# Substitutions in a minibinder against thiosulfate dehydrogenase

The target is the large subunit of bacterial thiosulfate dehydrogenase [quinone].

Target sequence: MKFLAPYEGTIFGVMRILIGLLFMQHGLQKVFGLFGGMPPEAPIFVKWVAGLIELVGGAMVAAGFMTRIAAFLCSGLMAAAYFMAHFGEGFFPIENGGELSILYCWIFLLIAAHGAGKFSVDGDGA

Starting binder: SKKEKLEKSIVKLSIKFFYALAMATLIYKKGLNDPKSKKKYKKYTKKTIKLAKKIIKKMIKILKL

Co-folded model of the target and the binder:
């Protein structure tokens, strides 16, 4: 079934924008206390560092600005977040609440490898 | 190229940065009940900030290209 192949570039560009915007919600929660704020298991220092990466990095990925670097940093944060926040809650991701961290980690890593794509400040092909 | 060298440097720095961030978090979660734990926590938080500054400086250099 190759009838979706002509739309791959558009699908990628829209996905990158939406993933970046979704990620920013976590930054807004940590930095500004939106969406009920975060439970305080992590120190305030880590909450600010992670929150700023999520907010600024998510916005950069959504806009497609310095996309590869921003996406790689967001991917790295989600890898770290899994071990900082979720792995201690159980071995299996379905039980420890860490499935989203894993999905974000790999989606952002794919964006870093692919480049900005369509609808980006960097430009398609960057 | 100069951009590629900066990007490779950022990758290496970011791996160290996230390790330091994770170590600081995990030490804090165990509790800062003794001088050894407090010292390790300060070590990793300082390292986290130092690496963040280096990464930001290199990102700014890329923007100036």
């Amino acid at each position: 079934m190759k009838f979706l192949a002509p739309y791959e570039g558009t699908i990628f560009g829209v996905m990158r924008i939406l993933i970046g915007l979704l990620f920013m919600q976590h930054g807004l929660q940590k930095v500004f206390g939106l969406f009920g704020g975060m439970p305080p298991e992590a120190p305030i220092f880590v909450k600010w560092v992670a929150g700023l990466i999520e907010l600024v990095g998510g916005a950069m990925v959504a806009a497609g600005f310095m996309t590869r670097i921003a996406a790689f940093l967001c991917s790295g944060l989600m890898a770290a977040a899994y071990f900082m926040a979720h792995f201690g809650e159980g071995f299996f991701p379905i039980e420890n609440g860490g499935e989203l961290s894993i999905l974000y980690c790999w989606i952002f890593l794919l964006i870093a490898a692919h480049g900005a794509g369509k609808f980006s400040v960097d430009g398609d092909g960057a | 190229s100069k951009k590629e060298k900066l990007e490779k440097s950022i990758v290496k720095l970011s791996i160290k940065f996230f390790y330091a961030l994770a170590m600081a978090t995990l030490i804090y979660k165990k509790g800062l009940n003794d001088p050894k734990s407090k010292k390790k926590y300060k070590k990793y938080t300082k390292k986290t900030i130092k690496l963040a500054k280096k990464i930001i400086k290199k990102m700014i250099k890329i923007l100036k290209l």

Every structure and binding outcome here comes from computation rather than experiment.

## Design 1: p.Phe18Leu and p.Ile49Asn

Q: Is this variant predicted to bind the target more tightly than the running best, our starting binder?

A: No; predicted binding is far weaker. Phe18, in the binder's first helix, lies against target Ile53, Leu73, Gly76, Leu77 and Ala80, whereas leucine reaches only Gly76 and Leu77. In the second helix, Asn49 still meets target Phe45, but puts a polar amide against that ring. Either change could contribute.

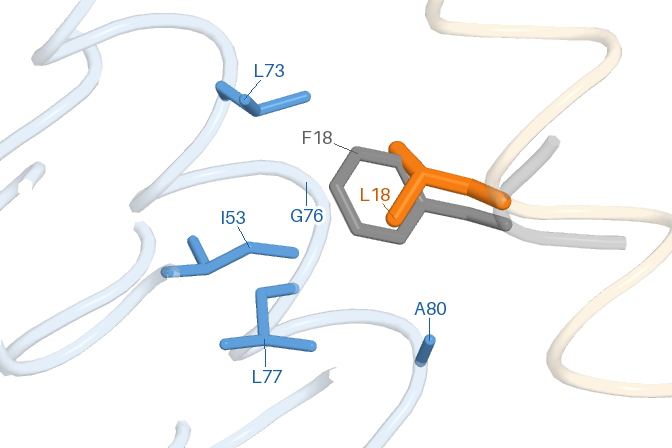
p.Phe18Leu beside target Ile53, Leu73, Gly76, Leu77 and Ala80, with the old side chain gray, the new one orange and target residues blue. These views use one predicted model apiece and draw its polar contacts as dashes; the description keeps to bonds found in a majority of the models.

## Design 2: p.Ile10Val and p.Phe18Leu

Q: What is the net effect of this pair on predicted binding?

A: A large loss. Valine, one carbon shorter than isoleucine, only grazes target Ile69, and binder Glu7 loses its contact there. Leu18 again covers just part of the ring's hydrophobic patch.

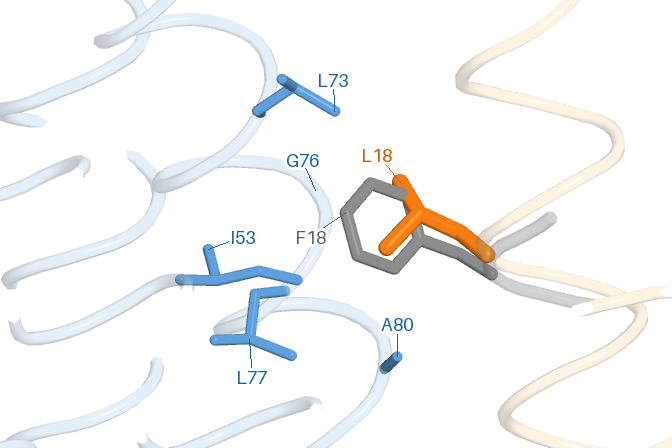
p.Phe18Leu with target Ile53, Leu73, Gly76, Leu77 and Ala80.

## Design 3: p.Ile10Ser and p.Ala22Ser

Q: How do these serines look for binding?

A: Very poor; predicted binding deteriorates sharply. Ser10 still touches target Ile69 and Ser22 target Met84, but each now offers a hydroxyl to a nonpolar partner, which may be costly. Binder Glu7 also loses target Ile69, and binder Leu21 loses target Val46.

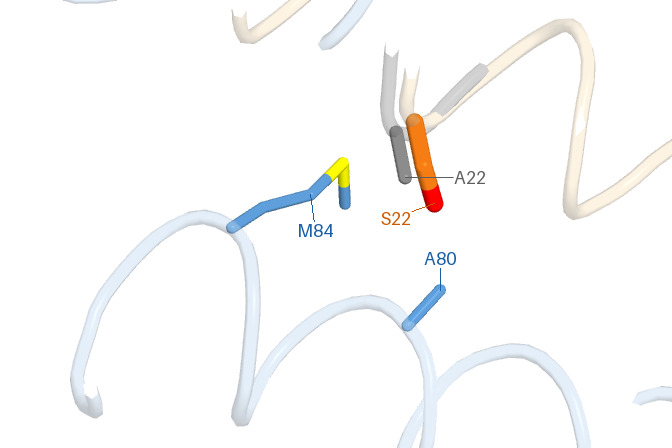
p.Ala22Ser with target Ala80 and Met84.

## Design 4: p.Phe18Gln and p.Lys29Ser

Q: Does this pair hurt the binder's predicted binding?

A: Yes, badly. The complex cannot be modelled reliably, so the new contacts are unknown. Glutamine brings a polar group to the hydrophobic site of binder Phe18. Serine is probably too short to replace binder Lys29, which touches target Glu41 and hydrogen-bonds to the backbone of target Met84.

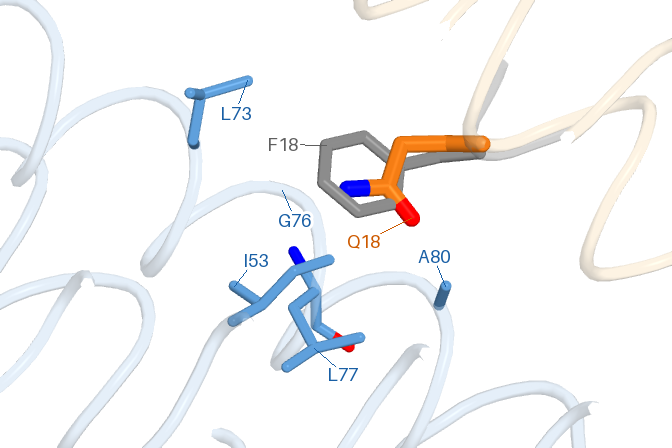
p.Phe18Gln with target Ile53, Leu73, Gly76, Leu77 and Ala80.

## Design 5: p.Phe18Leu

Q: Does this substitution alone reduce the binder's predicted affinity?

A: Yes, greatly. Leu18 retains only target Gly76, while binder Glu7 and Met59 lose target Ile69 and Leu73, respectively. Hydrophobicity is apparently not enough: the broad ring seems to fill the space over the small target residues Gly76 and Ala80. This substitution could by itself explain designs 1 and 2.

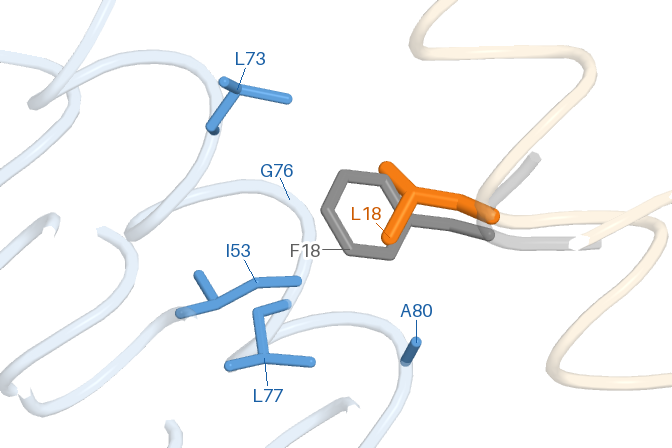
p.Phe18Leu alone, with target Ile53, Leu73, Gly76, Leu77 and Ala80.

## Design 6: p.Leu21Ile and p.Ala22Glu

Q: Is this variant expected to bind more tightly than the running best?

A: No; predicted binding is weaker. Ile21 keeps target Val46 and Met84 but loses Val49. Glu22 reaches target Ala80 as well as Met84, yet carries a charge onto a nonpolar surface. Binder Phe18 and Met59 both lose target Leu73. We cannot divide the cost between the substitutions.

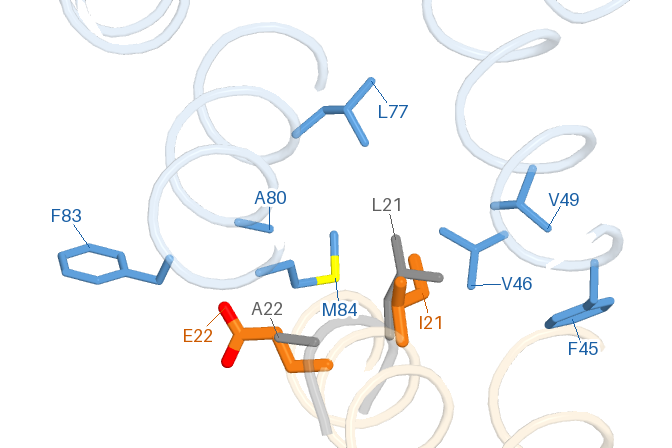
p.Leu21Ile and p.Ala22Glu with target Phe45, Val46, Val49, Leu77, Ala80, Phe83 and Met84.

## Design 7: p.Val11Leu

Q: What is the net effect of enlarging this first-helix side chain?

A: A net loss in predicted binding. Valine and leucine both rest against target Phe72, so the contacts do not explain the result.

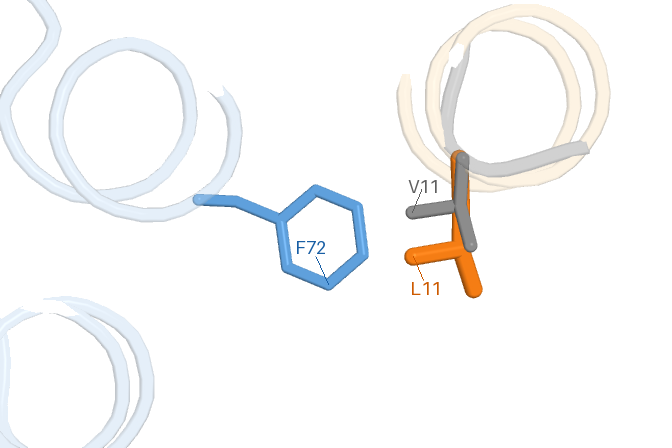
p.Val11Leu with target Phe72.

## Design 8: p.Leu21His and p.Ile62Asn

Q: How does this pair look for binding?

A: Very poor; predicted binding falls steeply. No dependable placement on the target emerges. In the running best, Leu21 sits among target Val46, Val49 and Met84, and Ile62, late in the second helix, meets target Met66. Polar replacements plausibly suit neither site.

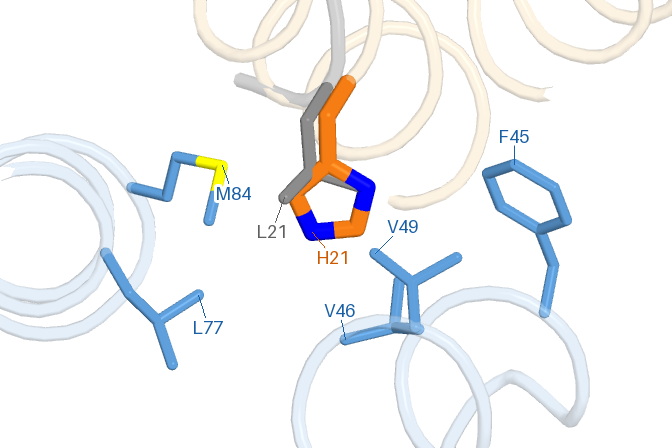
p.Leu21His with target Phe45, Val46, Val49, Leu77 and Met84.

## Design 9: p.Phe17Val

Q: Does this substitution hurt predicted binding?

A: Yes, it does. The first-helix phenylalanine lies against target Val49 and Ile53, while valine makes no lasting contact. It is probably too short to reach them.

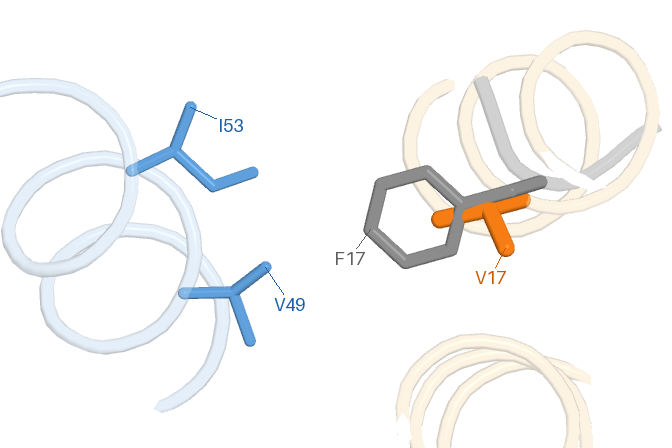
p.Phe17Val with target Val49 and Ile53.

## Design 10: p.Tyr41Gln

Q: Does this substitution reduce the binder's predicted affinity?

A: No, it leaves it about as is. Tyr41, in the second helix, only brushes target Pro43 and Phe45, and glutamine brushes Phe45 alone. Binder Ala24 gains contact with that target ring as binder Thr48 and Ile49 lose it. The position seems peripheral, and the running best keeps its tyrosine.

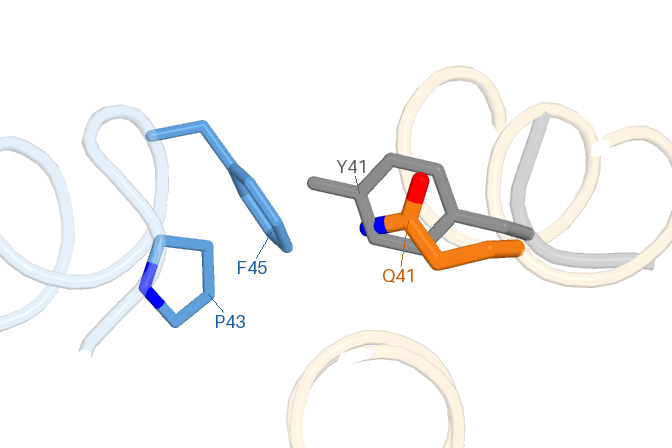
p.Tyr41Gln with target Pro43 and Phe45.

## Design 11: p.Ile55Leu

Q: Is this variant predicted to bind more tightly than the running best?

A: No; predicted binding is weaker. Binder Ile55 skims target Leu73, and leucine loses even that. Elsewhere, binder Ala24 and Tyr41 replace Ile49 on target Phe45, and binder Ile62 replaces Glu7 on target Ile69. The binder's helices may settle differently, but the contacts give no clear cause.

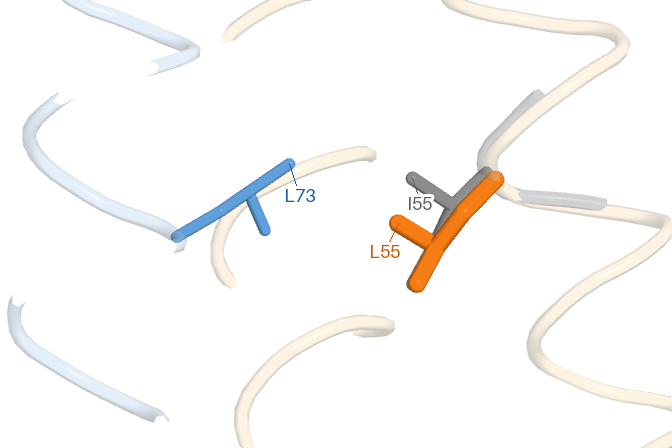
p.Ile55Leu with target Leu73.

## Design 12: p.Ala22Ile

Q: What is the net effect of this substitution on the running best?

A: A net gain in predicted binding. Alanine touches only target Met84, whereas isoleucine also reaches Ala80. Glutamate reached both in design 6, though alongside another change, so the benefit probably comes from filling this space with a nonpolar side chain. Ile22 is carried forward in the new running best.

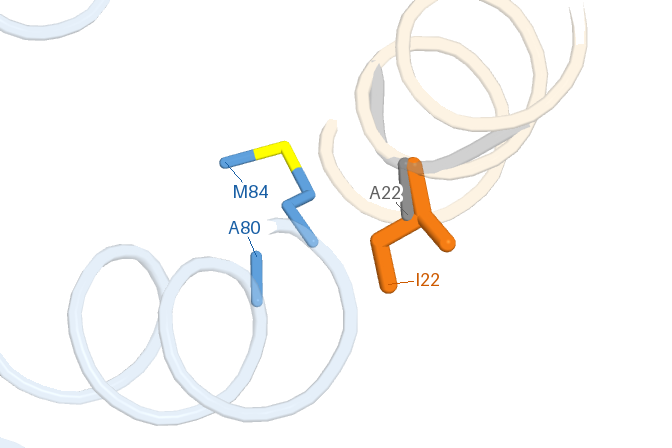
p.Ala22Ile with target Ala80 and Met84.

## Design 13: p.Tyr28Trp and p.Ile49Phe

Q: How does this pair look for binding?

A: Promising: predicted binding improves. Tyr28 touches only Pro43 in a target loop, while tryptophan's larger ring spans Glu41, Ala42 and Pro43. Phe49 keeps the contact with target Phe45, now ring against ring. Binder Ala24 also gains target Phe45, and binder Thr25 gains target Ala42 and Pro43. Neither substitution can be credited alone; both join Ile22 in the running best.

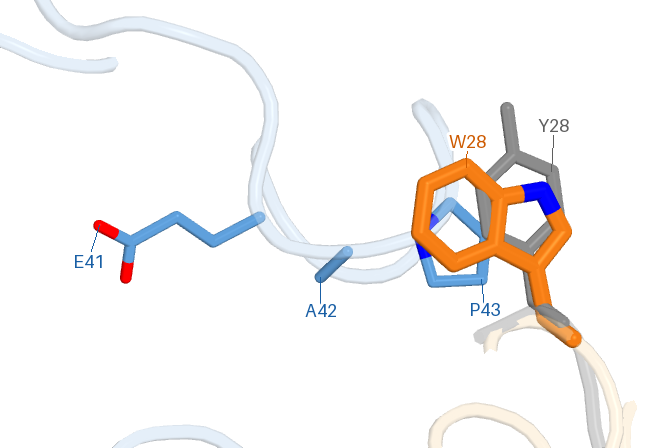
p.Tyr28Trp with target Glu41, Ala42 and Pro43.

## Design 14: p.Leu26Ile and p.Leu63Trp

Q: Does this pair hurt predicted binding?

A: No, it is essentially unchanged. Ile26 gives up leucine's faint contact with target Phe83 and Met84. Near the binder's end, Trp63 meets target Phe65 and Met66 just as leucine does, so its bulk finds no new partner. Binder Ile62 gains target Ile69, while binder Met59 loses target Met66. Neither substitution is kept.

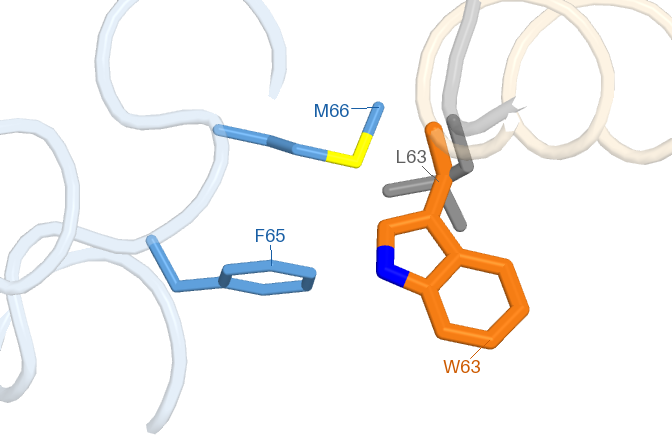
p.Leu63Trp with target Phe65 and Met66.

## Design 15: p.Ala24Gly

Q: Does this substitution reduce the binder's predicted affinity?

A: Yes, it reduces it. Alanine's methyl group rests on target Phe45, and glycine loses that contact. Glycine's flexibility may also loosen the binder's first helix.

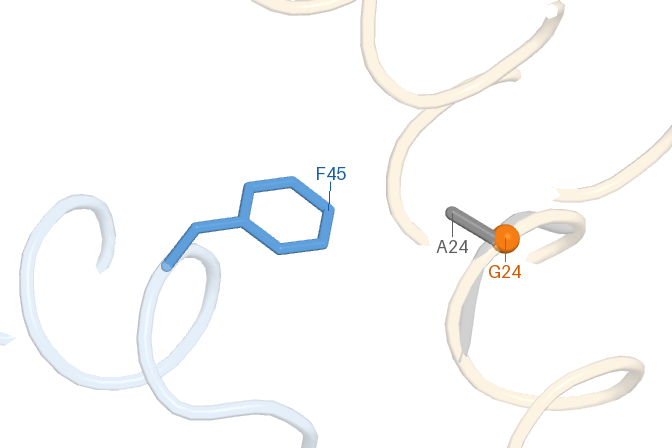
p.Ala24Gly with target Phe45.

## Design 16: p.Ser14Ala and p.Ala24Gly

Q: Is this variant expected to bind more tightly than the running best?

A: No; predicted binding is weaker. Binder position 14 only grazes target Phe72 and Leu73, whether serine or alanine. Gly24 again loses target Phe45, and design 15 suggests that this substitution suffices to explain the decline.

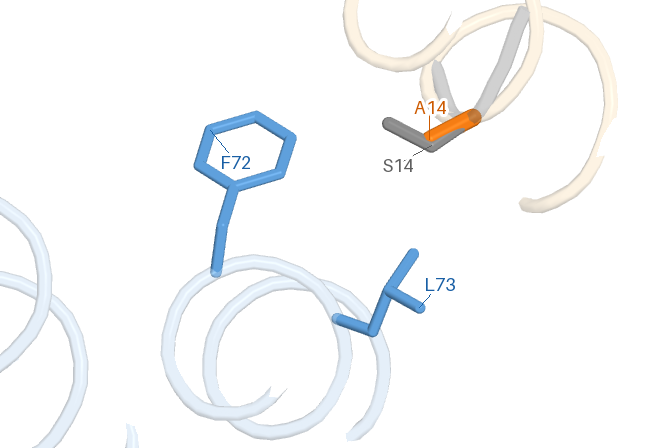
p.Ser14Ala with target Phe72 and Leu73.

## Design 17: p.Phe17Met and p.Thr25Ala

Q: What is the net effect of these first-helix substitutions?

A: A net loss in predicted binding. Met17 loses target Val49 and scarcely reaches Ile53, although binder Phe18 picks up the latter. Ala25 keeps target Met84 but lets go of Ala42 and Pro43. Both replacements cover less surface, and either may be responsible.

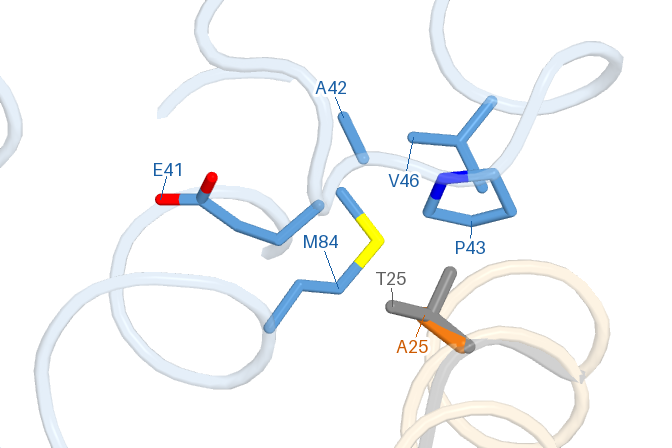
p.Thr25Ala with target Glu41, Ala42, Pro43, Val46 and Met84.

## Design 18: p.Ala20Ser and p.Thr45Val

Q: How does this pair look for binding?

A: Unremarkable, with predicted binding about the same. Binder position 20 has no persistent target contact either way. Binder Val45, similar in shape to threonine, keeps the contact with target Phe45, which binder Leu21 now touches too. The threonine hydroxyl seems dispensable, but the running best stands.

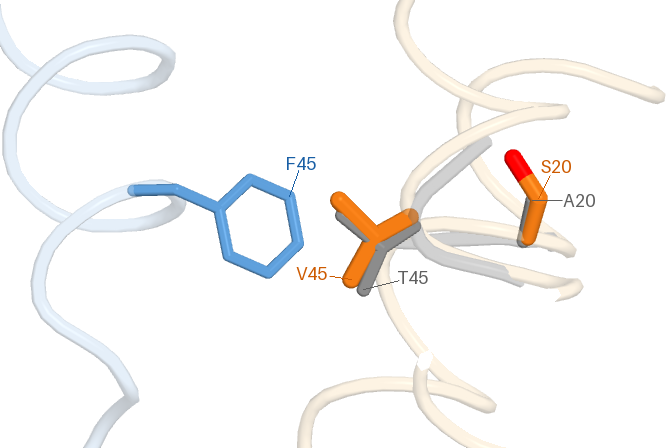
p.Thr45Val and p.Ala20Ser with target Phe45.

## Design 19: p.Thr25Ser and p.Leu26His

Q: Does this pair hurt predicted binding?

A: Yes, it does. Ser25, like alanine earlier, retains target Met84 but loses Ala42 and Pro43, suggesting that threonine's methyl group helps reach the loop. His26 loses leucine's light touch on target Phe83 and Met84. Neither substitution is tested alone, so the cause remains uncertain.

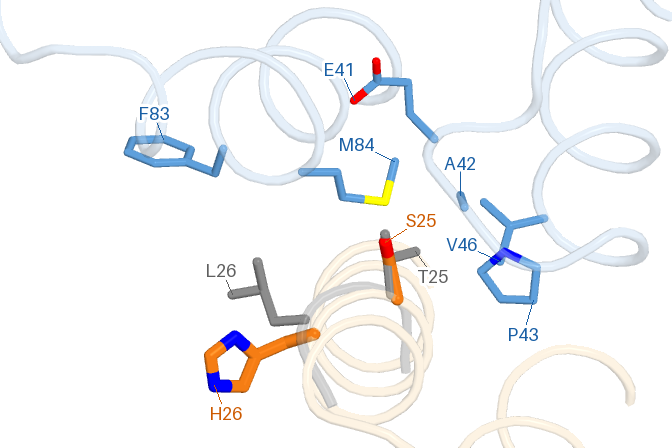
p.Thr25Ser and p.Leu26His with target Glu41, Ala42, Pro43, Val46, Phe83 and Met84.

## What this target wants from a binder

The best overall is design 13, carrying p.Ala22Ile, p.Tyr28Trp and p.Ile49Phe. Its interface is modelled with confidence, and it is predicted to bind better than the starting binder.

Final binder: SKKEKLEKSIVKLSIKFFYALIMATLIWKKGLNDPKSKKKYKKYTKKTFKLAKKIIKKMIKILKL

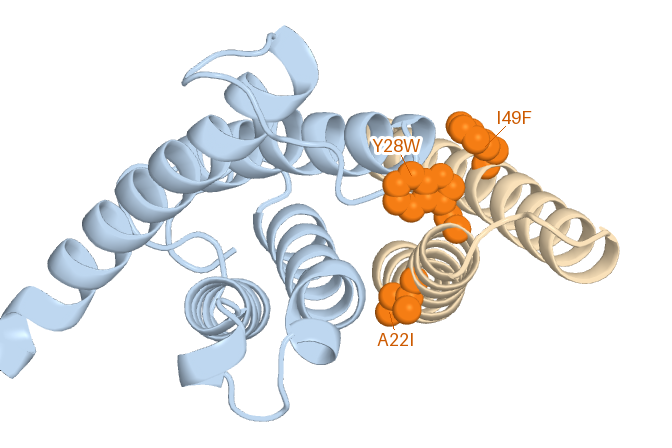
The final complex, with the target pale blue, the binder pale orange and side chains that differ from the start as orange spheres.

The predictions favor a largely hydrophobic face centered on the binder's first helix. Phe18 has the strongest support, spreading its ring over target Leu73, Gly76, Leu77 and Ala80. Beside it, they favor another ring at 17 for target Val49 and Ile53, leucine at 21 for target Val46, Val49 and Met84, and a larger nonpolar side chain at 22, where isoleucine finally meets target Ala80, Phe83 and Met84.

Around the target's Glu41 to Phe45 stretch, they favor binder Ala24 and Thr25, with Trp28 and Phe49 supported as a pair. Binder Lys29 retains its hydrogen bond to the target Met84 backbone. At the other end, binder Ile10, Val11, Met59, Ile62 and Leu63 supply nonpolar cover for target Phe65, Met66, Ile69, Phe72 and Leu73.

The predictions argue against shrinking binder positions 17, 18 or 24 and, less directly, against trimming 25 or placing polar groups at 10, 18, 21, 22 or 62. Binder positions 20, 41, 45 and 63 appear more tolerant. Even conservative swaps need care: leucine at binder position 11 or 55 lowers predicted binding.